How does an antibody grip a surface where aromatic rings sit among asparagines and aspartates? The rings offer broad faces to pack against, while any polar group that gets covered needs a partner to replace the water it loses. That is the problem posed by this site on the peptidase C51 domain of Sle1, an N-acetylmuramoyl-L-alanine amidase from Staphylococcus aureus.

Here is the target: ASATTTNRGYNTPVFSHQNLYTWGQCTYHVFNRRAEIGKGISTYWWNANNWDNAAAADGYTIDNRPTVGSIAQTDVGYYGHVMFVERVNNDGSILVSEMNYSAAPGILTYRTVPAYQVNNYRYIH

Here is the starting antibody Fv: VH: EVQLVQSGAEVKKPGSSVKVSCKASGYTVYLPQAHWVRQAPGQGLEWIGEIQPKNGKTKYNQKFKDRATLTVDKSTSTAYMELSSLRSEDTAVYYCARYVSYRGKPPETVWGQGTLVTVSS VL: DIQMTQSPSSVSASVGDRVTITCKASQSIGNELAWYQQKPGKSPKLLIYKEYGRASGVPSRFSDSGSGTDFTLTISSLQPEDFATYFCQQHSEGRLTFGGGTKVEIK

Folding the sequences together gives this model.
């Protein structure tokens, strides 16, 4: 397992839970992606708009700076939304992967968040 | 460890309003969403609505939409439910409830002790 | 709205009996169901979130089964502290609805 890039002063607890998030939702996707990079998160954080608070309670570092493998989280919408940061570009933009954003649940999509919008999100490391 | 303490019982006349408070303690880092549910004497549980303290967004049971107002004061960790134009059938125990998830454990529901509101002329 | 139909409305039972309570949803709710216990004068107490299992401190004599539309709470061997009213609650659409309750009374 690789923990090297997320140990730059970040607290990153690791959980080994089964994914109990509803299949095809944004939370489901991000849980799996974190597990794939050896930084598994809790399956118990409920709706996406609760994830920053629940992660903070579990001891995660949360800030406004994206890193590869971090979770971009927003409260926009009733239940919020979460995305996985796949890449941080030199111009300050980020590539995110997500489900249940522009496509139906279970459909994985990618989008670039332009640099001026990156600060609209919190990042769970 | 999380506790919800509600304001005391109230006796109200028809046509008036009531505002019930629900103070949360035991959290150090966040205040979760609050649901409001009532139970008339001898009856089941009836959902009134939900408020999300983080963003102030609300969702209401259609039955109460025009009469119920949910608010939150984050500085005091207190949620409020106000019900206007009270009728005798609004006599009930009013509960707040919050979902709690942290420490890598399954979510649990914590309920306040309930607030009896009696509407009589 | 999703209607929750709970049965029976009451049951008379003795200590040691097996008690079965059912709830039926008017449409599929997957596993998005919870069971509560309520004693007179007290607020409801969570027994089970079907998604996650029994809540902390809830004895193993409480179990649940079902998914979709048909759900069952079972008390395998009734104890004196189990005489109470039981409710199911669905949370599928971000809106809560409750079953009508089942009062478990001493025979």
């Amino acid at each position: 397992a690789s923990a090297t890039t997320t140990n730059r002063g970040y607290n990153t607890p690791v959980f080994s839970h089964q994914n109990l998030y509803t299949w095809g939702q944004c939370t489901y996707h991000v849980f799996n992606r974190r597990a794939e990079i050896g930084k598994g998160i809790s399956t118990y954080w409920w709706n996406a708009n609760n994830w920053d608070n629940a992660a903070a309670a579990d001891g995660y570092t949360i800030d406004n700076r994206p890193t590869v493998g971090s979770i971009a989280q927003t409260d926009v919408g009733y239940y919020g939304h979460v995305m996985f940061v796949e890449r941080v570009n030199n111009d300050g933009s980020i590539l995110v992967s997500e489900m249940n954003y522009s496509a139906a649940p279970g459909i994985l999509t990618y989008r670039t968040v332009p640099a001026y919008q990156v600060n609209n999100y919190r990042y769970i490391h | 460890e999380v506790q919800l303490v509600q304001s005391g019982a109230e006796v109200k006349k028809p046509g008036s309003s009531v505002k019930v408070s629900c103070k949360a303690s035991g959290y150090t880092v966040y205040l979760p969403q609050a649901h409001w549910v009532r139970q008339a004497p001898g009856q089941g549980l009836e959902w009134i609505g939900e408020i999300q303290p983080k963003n102030g967004k609300t969702k209401y049971n259609q039955k109460f939409k025009d009469r119920a107002t949910l608010t939150v004061d984050k500085s005091t960790s207190t949620a409020y439910m106000e019900l206007s134009s009270l009728r005798s059938e609004d006599t009930a125990v009013y509960y707040c409830a919050r979902y709690v998830s942290y420490r890598g454990k399954p979510p649990e529901t914590v309920w306040g002790q309930g607030t009896l509101v009696t509407v009589s002329s | 709205d999703i209607q929750m139909t709970q049965s029976p409305s009451s049951v008379s039972a003795s200590v040691g009996d097996r008690v079965t309570i059912t709830c039926k949803a008017s449409q599929s709710i997957g596993n998005e169901l919870a069971w509560y216990q309520q004693k007179p004068g007290k607020s409801p107490k969570l027994l089970i979130y079907k998604e996650y299992g029994r809540a902390s401190g809830v004895p193993s004599r409480f179990s649940d089964s079902g998914s979709g539309t048909d759900f069952t709470l079972t008390i395998s061997s009734l104890q004196p502290e189990d005489f109470a009213t039981y409710f199911c609650q669905q949370h599928s659409e971000g809106r809560l609805t409750f079953g009508g309750g089942t009062k478990v009374e001493i025979k």

All structures and outcomes here are computed predictions, untested by experiment. Antibody residues carry VH or VL and are numbered sequentially along each chain; residues with no prefix belong to the target. Each step mutates the template, meaning the best design so far.

At the start, CDR-H2 meets the target's Asn49, Tyr78 and Tyr79, with VH Lys54 forming salt bridges to Asp52 and Asp75. CDR-H3 lies over Tyr44 and Trp46, CDR-H1 touches a helix at Asn53, and CDR-L2 reaches Leu20 and Tyr44.

## Step 1: A glutamate in CDR-L3

Judge the VL E93L variant: does predicted binding drop? No, it holds steady. VL Glu93 only grazes Tyr79, whereas the leucine hydrogen-bonds to it. But that bond comes from the backbone, which any residue can offer, so it says little about leucine's side chain. We keep the starting template.

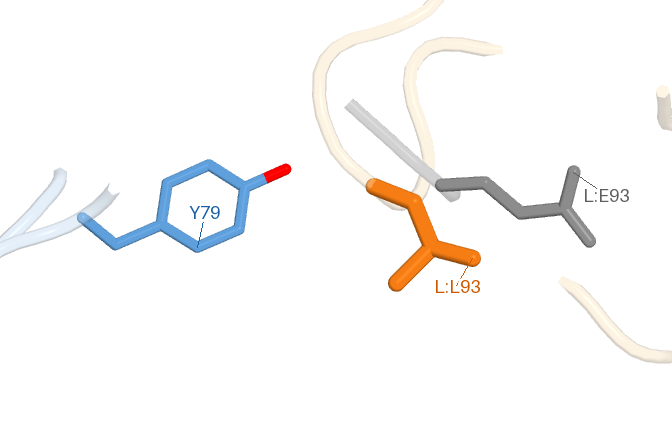
VL E93L is shown beside Tyr79, with the old side chain gray, the new one orange and the target blue. Only one of the repeated predictions is pictured each time, with dashes for its possible hydrogen bonds; the text follows the consensus of the predictions, so the two can differ.

## Step 2: Two VH lysines

Which direction does predicted affinity move with VH K59L+K105V? Nowhere; it stays about where it was. In CDR-H2, VH Lys59 rests against Tyr78 and hydrogen-bonds to Tyr79. Leucine keeps the packing but has no polar tip for the bond. In CDR-H3, VH residue 105 merely brushes Tyr44 as either lysine or valine. New contacts elsewhere bring no net gain, and the template stands.

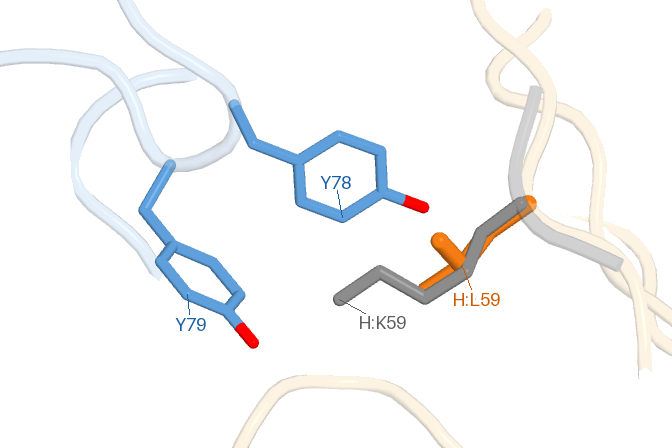
VH K59L is shown with the target's Tyr78 and Tyr79.

## Step 3: A proline in CDR-H3

Does VH P107S hurt modelled binding? Yes, and badly. VH Pro107 lies against both Tyr44 and Trp46, and with serine there the antibody has no reliable predicted placement, so we cannot read new contacts. Proline's ring stacks well on aromatic faces and restrains its own loop. Small, polar serine does neither, which plausibly explains the loss. We keep the proline.

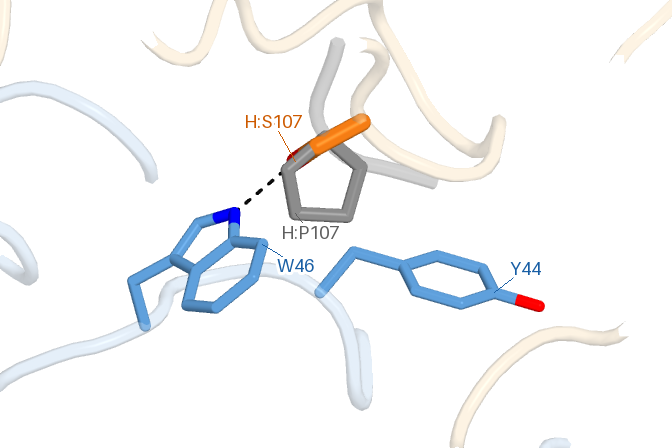
VH P107S is shown with the target's Tyr44 and Trp46.

## Step 4: Polar side chains around Asn49

For predicted binding, is VH Q33E+Q52N+T109I an upgrade or a downgrade? Neither; it is a sideways move. In CDR-H2, VH Gln52 hydrogen-bonds to Asn49 and the Tyr78 backbone and packs against Tyr78, while the shorter asparagine scarcely reaches Asn49. Meanwhile VH Glu33 in CDR-H1 gains a bond to Asn49, which the glutamine only skimmed. VH residue 109 in CDR-H3 has no lasting contact either way. Gains and losses seem to cancel, and nothing is carried forward.

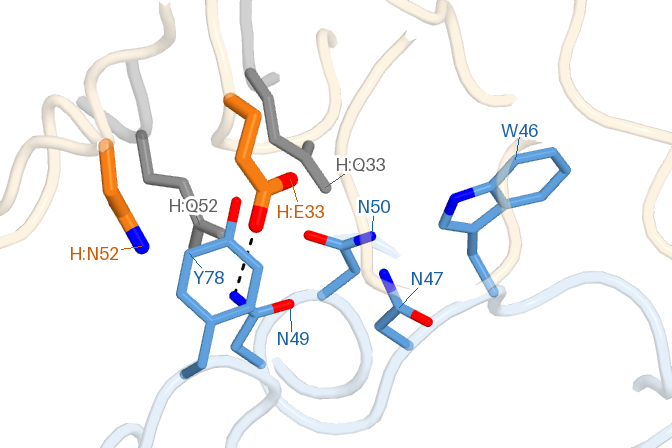
VH Q33E+Q52N is shown among the target's Trp46, Asn47, Asn49, Asn50 and Tyr78.

## Step 5: Three loops at once

Does VH Y30I+S101T + VL H91E weaken or strengthen binding? It is predicted to weaken it. In the template, VH Tyr30 leans on Asn53, VH Ser101 hydrogen-bonds to the Tyr44 backbone, and VL His91 has no steady partner on the target. The variant cannot be placed with confidence. Two branched side chains and a new negative charge arrive together, so we cannot assign blame, and all three are dropped.

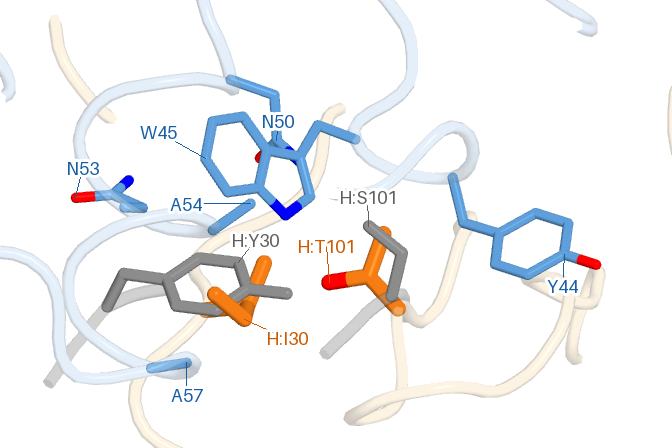
VH Y30I+S101T is shown with nearby target residues, including Tyr44, Asn50 and Asn53.

## Step 6: A ring in CDR-L1

Is VL E32Y expected to bind worse than the template? Yes, far worse. VL Glu32 makes only glancing contact with Thr22, yet tyrosine here leaves no dependable model of the complex. Perhaps the ring is too bulky, or the charge matters; the contacts do not explain it. The glutamate stays, a reminder that light contact does not make a position free to change.

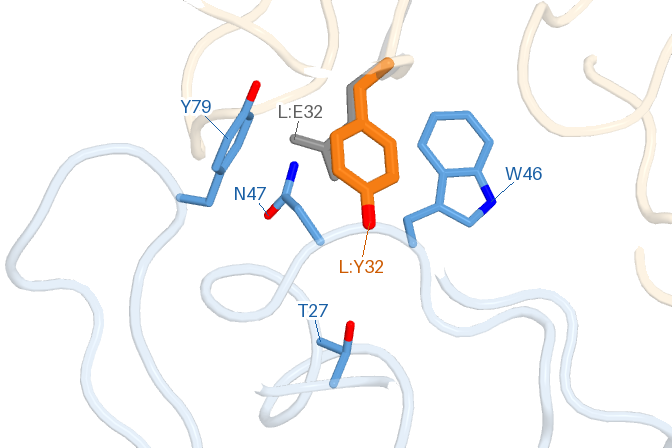
VL E32Y is shown near the target's Thr27, Trp46, Asn47 and Tyr79, with the old binder laid onto the new pose.

## Step 7: VH position 59 alone

Judge VH K59L by itself: does computed binding drop? No, it climbs. As in step 2, leucine keeps the contact with Tyr78 and gives up the bond to Tyr79. It may cover the ring without the cost of stripping water from a charge. Since the same mutation brought no gain alongside VH K105V, the valine appears to have offset it, though the contacts do not show how. VH K59L enters the template.

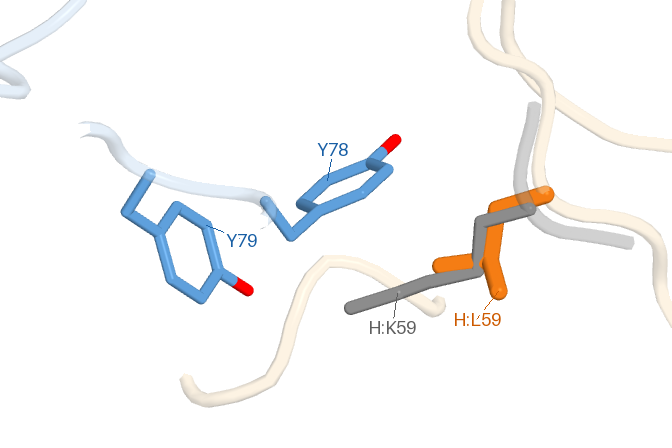
VH K59L is shown next to the target's Tyr78 and Tyr79.

## Step 8: A charge in CDR-H1

Which way does predicted affinity move with VH P32R? Downward. VH Pro32 sits against Asn50, and arginine trades that contact for one with Trp46. Nearby VH Tyr30 also leaves Asn50 and picks up Ala57. Arginine can lie along a tryptophan ring, but its charge may be costly to accommodate in this spot. The template is unchanged.

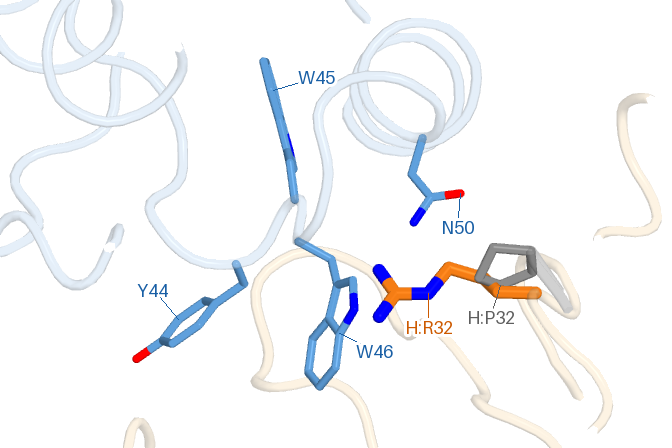
VH P32R is shown with the target's Tyr44, Trp45, Trp46 and Asn50.

## Step 9: Changes on both chains

Does VH P32L+L59K + VL E51R hurt predicted binding? No, it helps. VH Leu32 packs against both Trp46 and Asn50, where proline and arginine each reached only one. VH Lys59 returns, and with it the bond to Tyr79. In CDR-L2, VL Glu51 hardly meets Leu20, whereas arginine hydrogen-bonds to the Leu20 backbone and to Thr22.

The chemistry is plausible: leucine offers the tryptophan an uncharged surface, and arginine supplies reach and hydrogen-bond donors that glutamate lacks. Still, no mutation is isolated, so the credit belongs to the set. The template becomes the starting design with VH P32L + VL E51R.

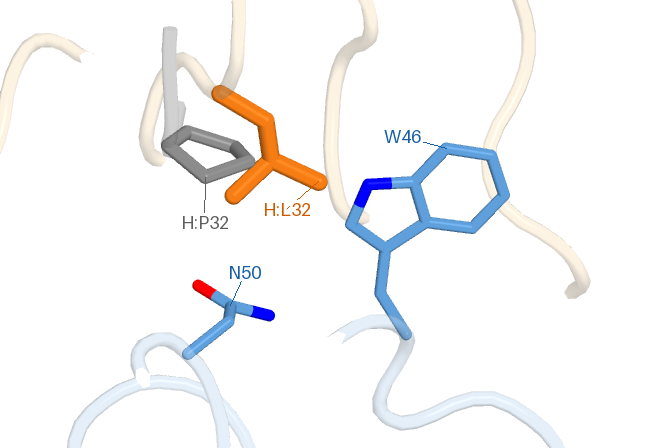
VH P32L is shown with the target's Trp46 and Asn50.

## Step 10: Phenylalanine in CDR-H2

Is VH Q52F+K105R an upgrade or a downgrade for modelled binding? Neither. In this template VH Gln52 lies against Tyr78, and phenylalanine settles on Asn49 instead. VH Arg105 stays as marginal to Tyr44 as the lysine. Around them, VH Asn55 gains a bond to Asp75, but VH Glu50 loses its bond to Tyr78 and VH Leu32 slips off Trp46. This looks like an even exchange, and we keep the template.

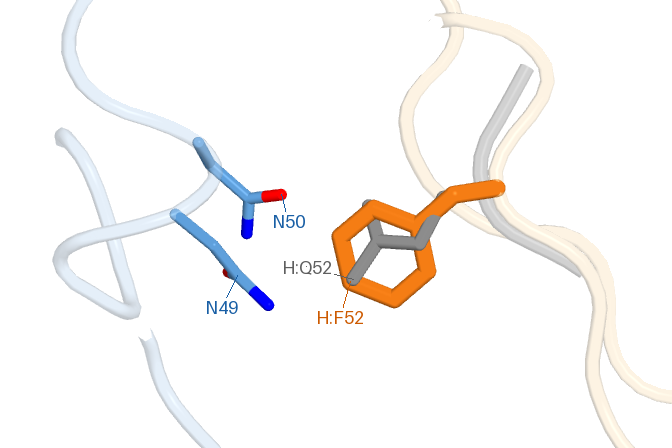
VH Q52F is shown near the target's Asn49 and Asn50, with the old binder laid onto the new pose.

## Step 11: Hydrophobic side chains in CDR-H3

Does VH K105L+P107M weaken or strengthen predicted binding? It weakens it. VH Leu105, like the lysine, only skims Tyr44. VH Met107 keeps proline's contact with Trp46 but not with Tyr44, and VH Leu32 loses Trp46. Either mutation could be responsible. Taken with step 3, though, the result suggests that proline's compact, rigid shape matters beyond simple hydrophobicity. Neither mutation is kept.

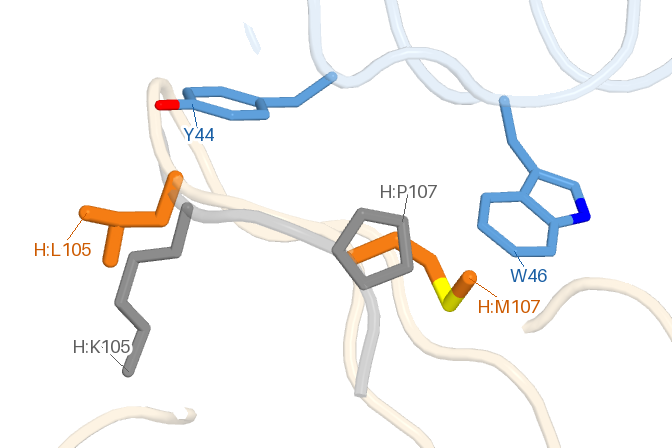
VH K105L+P107M is shown with the target's Tyr44 and Trp46.

## Step 12: Lysine for arginine

Is VH K105M + VL R51K worse at binding than the template? Yes, the prediction is worse. VL Lys51 retains the bond to the Leu20 backbone and packs against that residue, but loses Thr22, which VL Glu32 takes up. VH Met105 remains at the fringe of Tyr44. Arginine's broad, forked tip may suit this loop better than lysine's single amino group, although the methionine could also be at fault. The template stands.

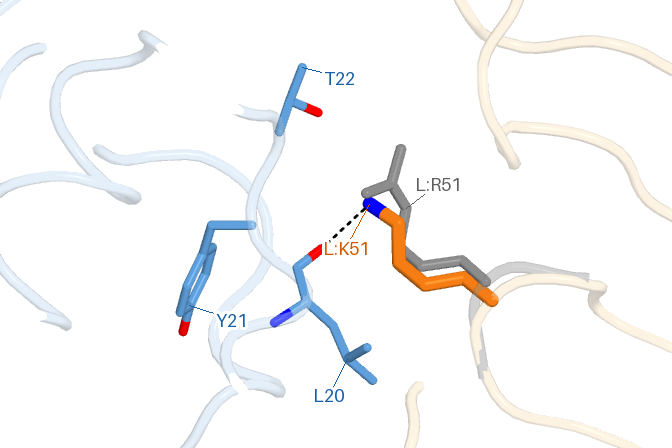
VL R51K is shown with the target's Leu20, Tyr21 and Thr22.

## Step 13: One ring for another

Judge VH Y30H+K105R: does expected binding drop? No, it is essentially unchanged. VH Tyr30 covers Asn53 and Ala54, while the smaller histidine rests on Asn53 and hydrogen-bonds to its backbone, perhaps making up for the lost surface. VH Arg105 again does little more than brush Tyr44. We carry neither forward.

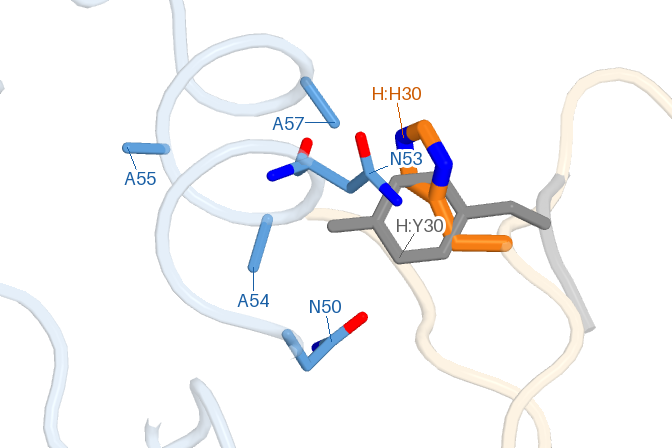
VH Y30H is shown with nearby target residues, including Asn50, Asn53 and Ala54.

## Step 14: Two aromatic side chains

Which direction does predicted affinity move with VH Q52Y+S101W? Upward. Where VH Gln52 packs only against Tyr78, tyrosine contacts Asn47, Asn49, Tyr78 and Tyr79 and hydrogen-bonds to both asparagines. It has a hydroxyl to offer them, which the phenylalanine of step 10 lacks.

In CDR-H3, VH Ser101 by now only grazes Asn50 and Ala54. Tryptophan spreads over Ala54 and Ala57, whose small side chains presumably leave room for it, and bonds to the Tyr44 backbone. Elsewhere VH Gln33 gains a bond to Asn47 and VH Arg103 a salt bridge to Asp58, while VH Pro107 lets go of Tyr44. We cannot divide the credit, and both mutations are kept.

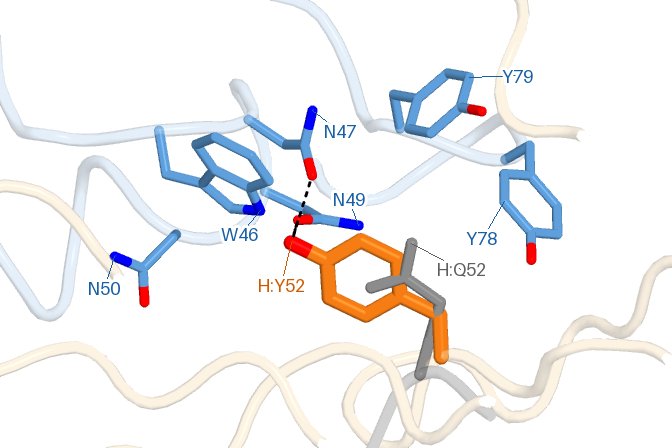
VH Q52Y is shown among the target's Trp46, Asn47, Asn49, Asn50, Tyr78 and Tyr79.

## What does this target want?

The best design overall carries VH P32L+Q52Y+S101W + VL E51R. It is predicted to bind far better than the start, with moderate confidence in the modelled interface.

Here is its sequence: VH: EVQLVQSGAEVKKPGSSVKVSCKASGYTVYLLQAHWVRQAPGQGLEWIGEIYPKNGKTKYNQKFKDRATLTVDKSTSTAYMELSSLRSEDTAVYYCARYVWYRGKPPETVWGQGTLVTVSS VL: DIQMTQSPSSVSASVGDRVTITCKASQSIGNELAWYQQKPGKSPKLLIYKRYGRASGVPSRFSDSGSGTDFTLTISSLQPEDFATYFCQQHSEGRLTFGGGTKVEIK

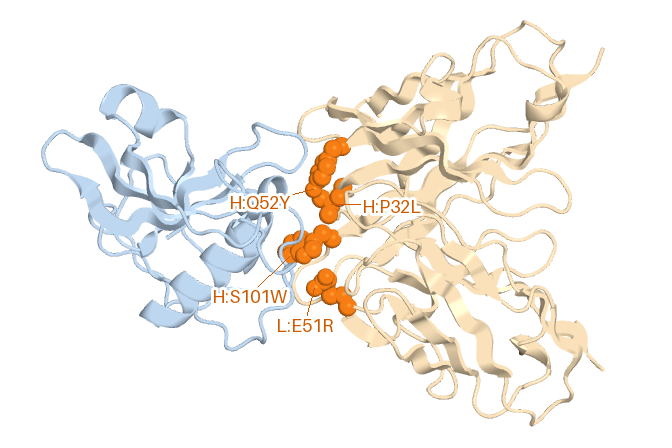
The final complex is shown with the target pale blue, the binder pale orange and the side chains that differ from the start as orange spheres.

The predictions favor uncharged cover for the target's Tyr44 and Trp46, supplied by VH Leu32, VH Tyr99, VH Pro106, VH Pro107 and VL Tyr52. They also favor rings that can both pack and hydrogen-bond, though these were tested only as a pair: tyrosine at VH 52 among the asparagines, and tryptophan at VH 101 over the helical alanines.

Around these, the favored design matches polar groups with partners. VH Lys54 and VH Arg103 meet the aspartates, VH Glu50 bonds to Tyr78, VL Arg51 to the Leu20 backbone and VL Glu32 to Thr22. There appears to be latitude at VH 59, where lysine or leucine can cover Tyr78, and at VH 30, where tyrosine or histidine can rest on Asn53.

The predictions argue against replacing VH Pro107, especially with serine, and against arginine at VH 32 or tyrosine at VL 32. Less certainly, they discourage lysine at VL 51 and hydrophobic residues at VH 105, where such side chains find almost nothing to pack against.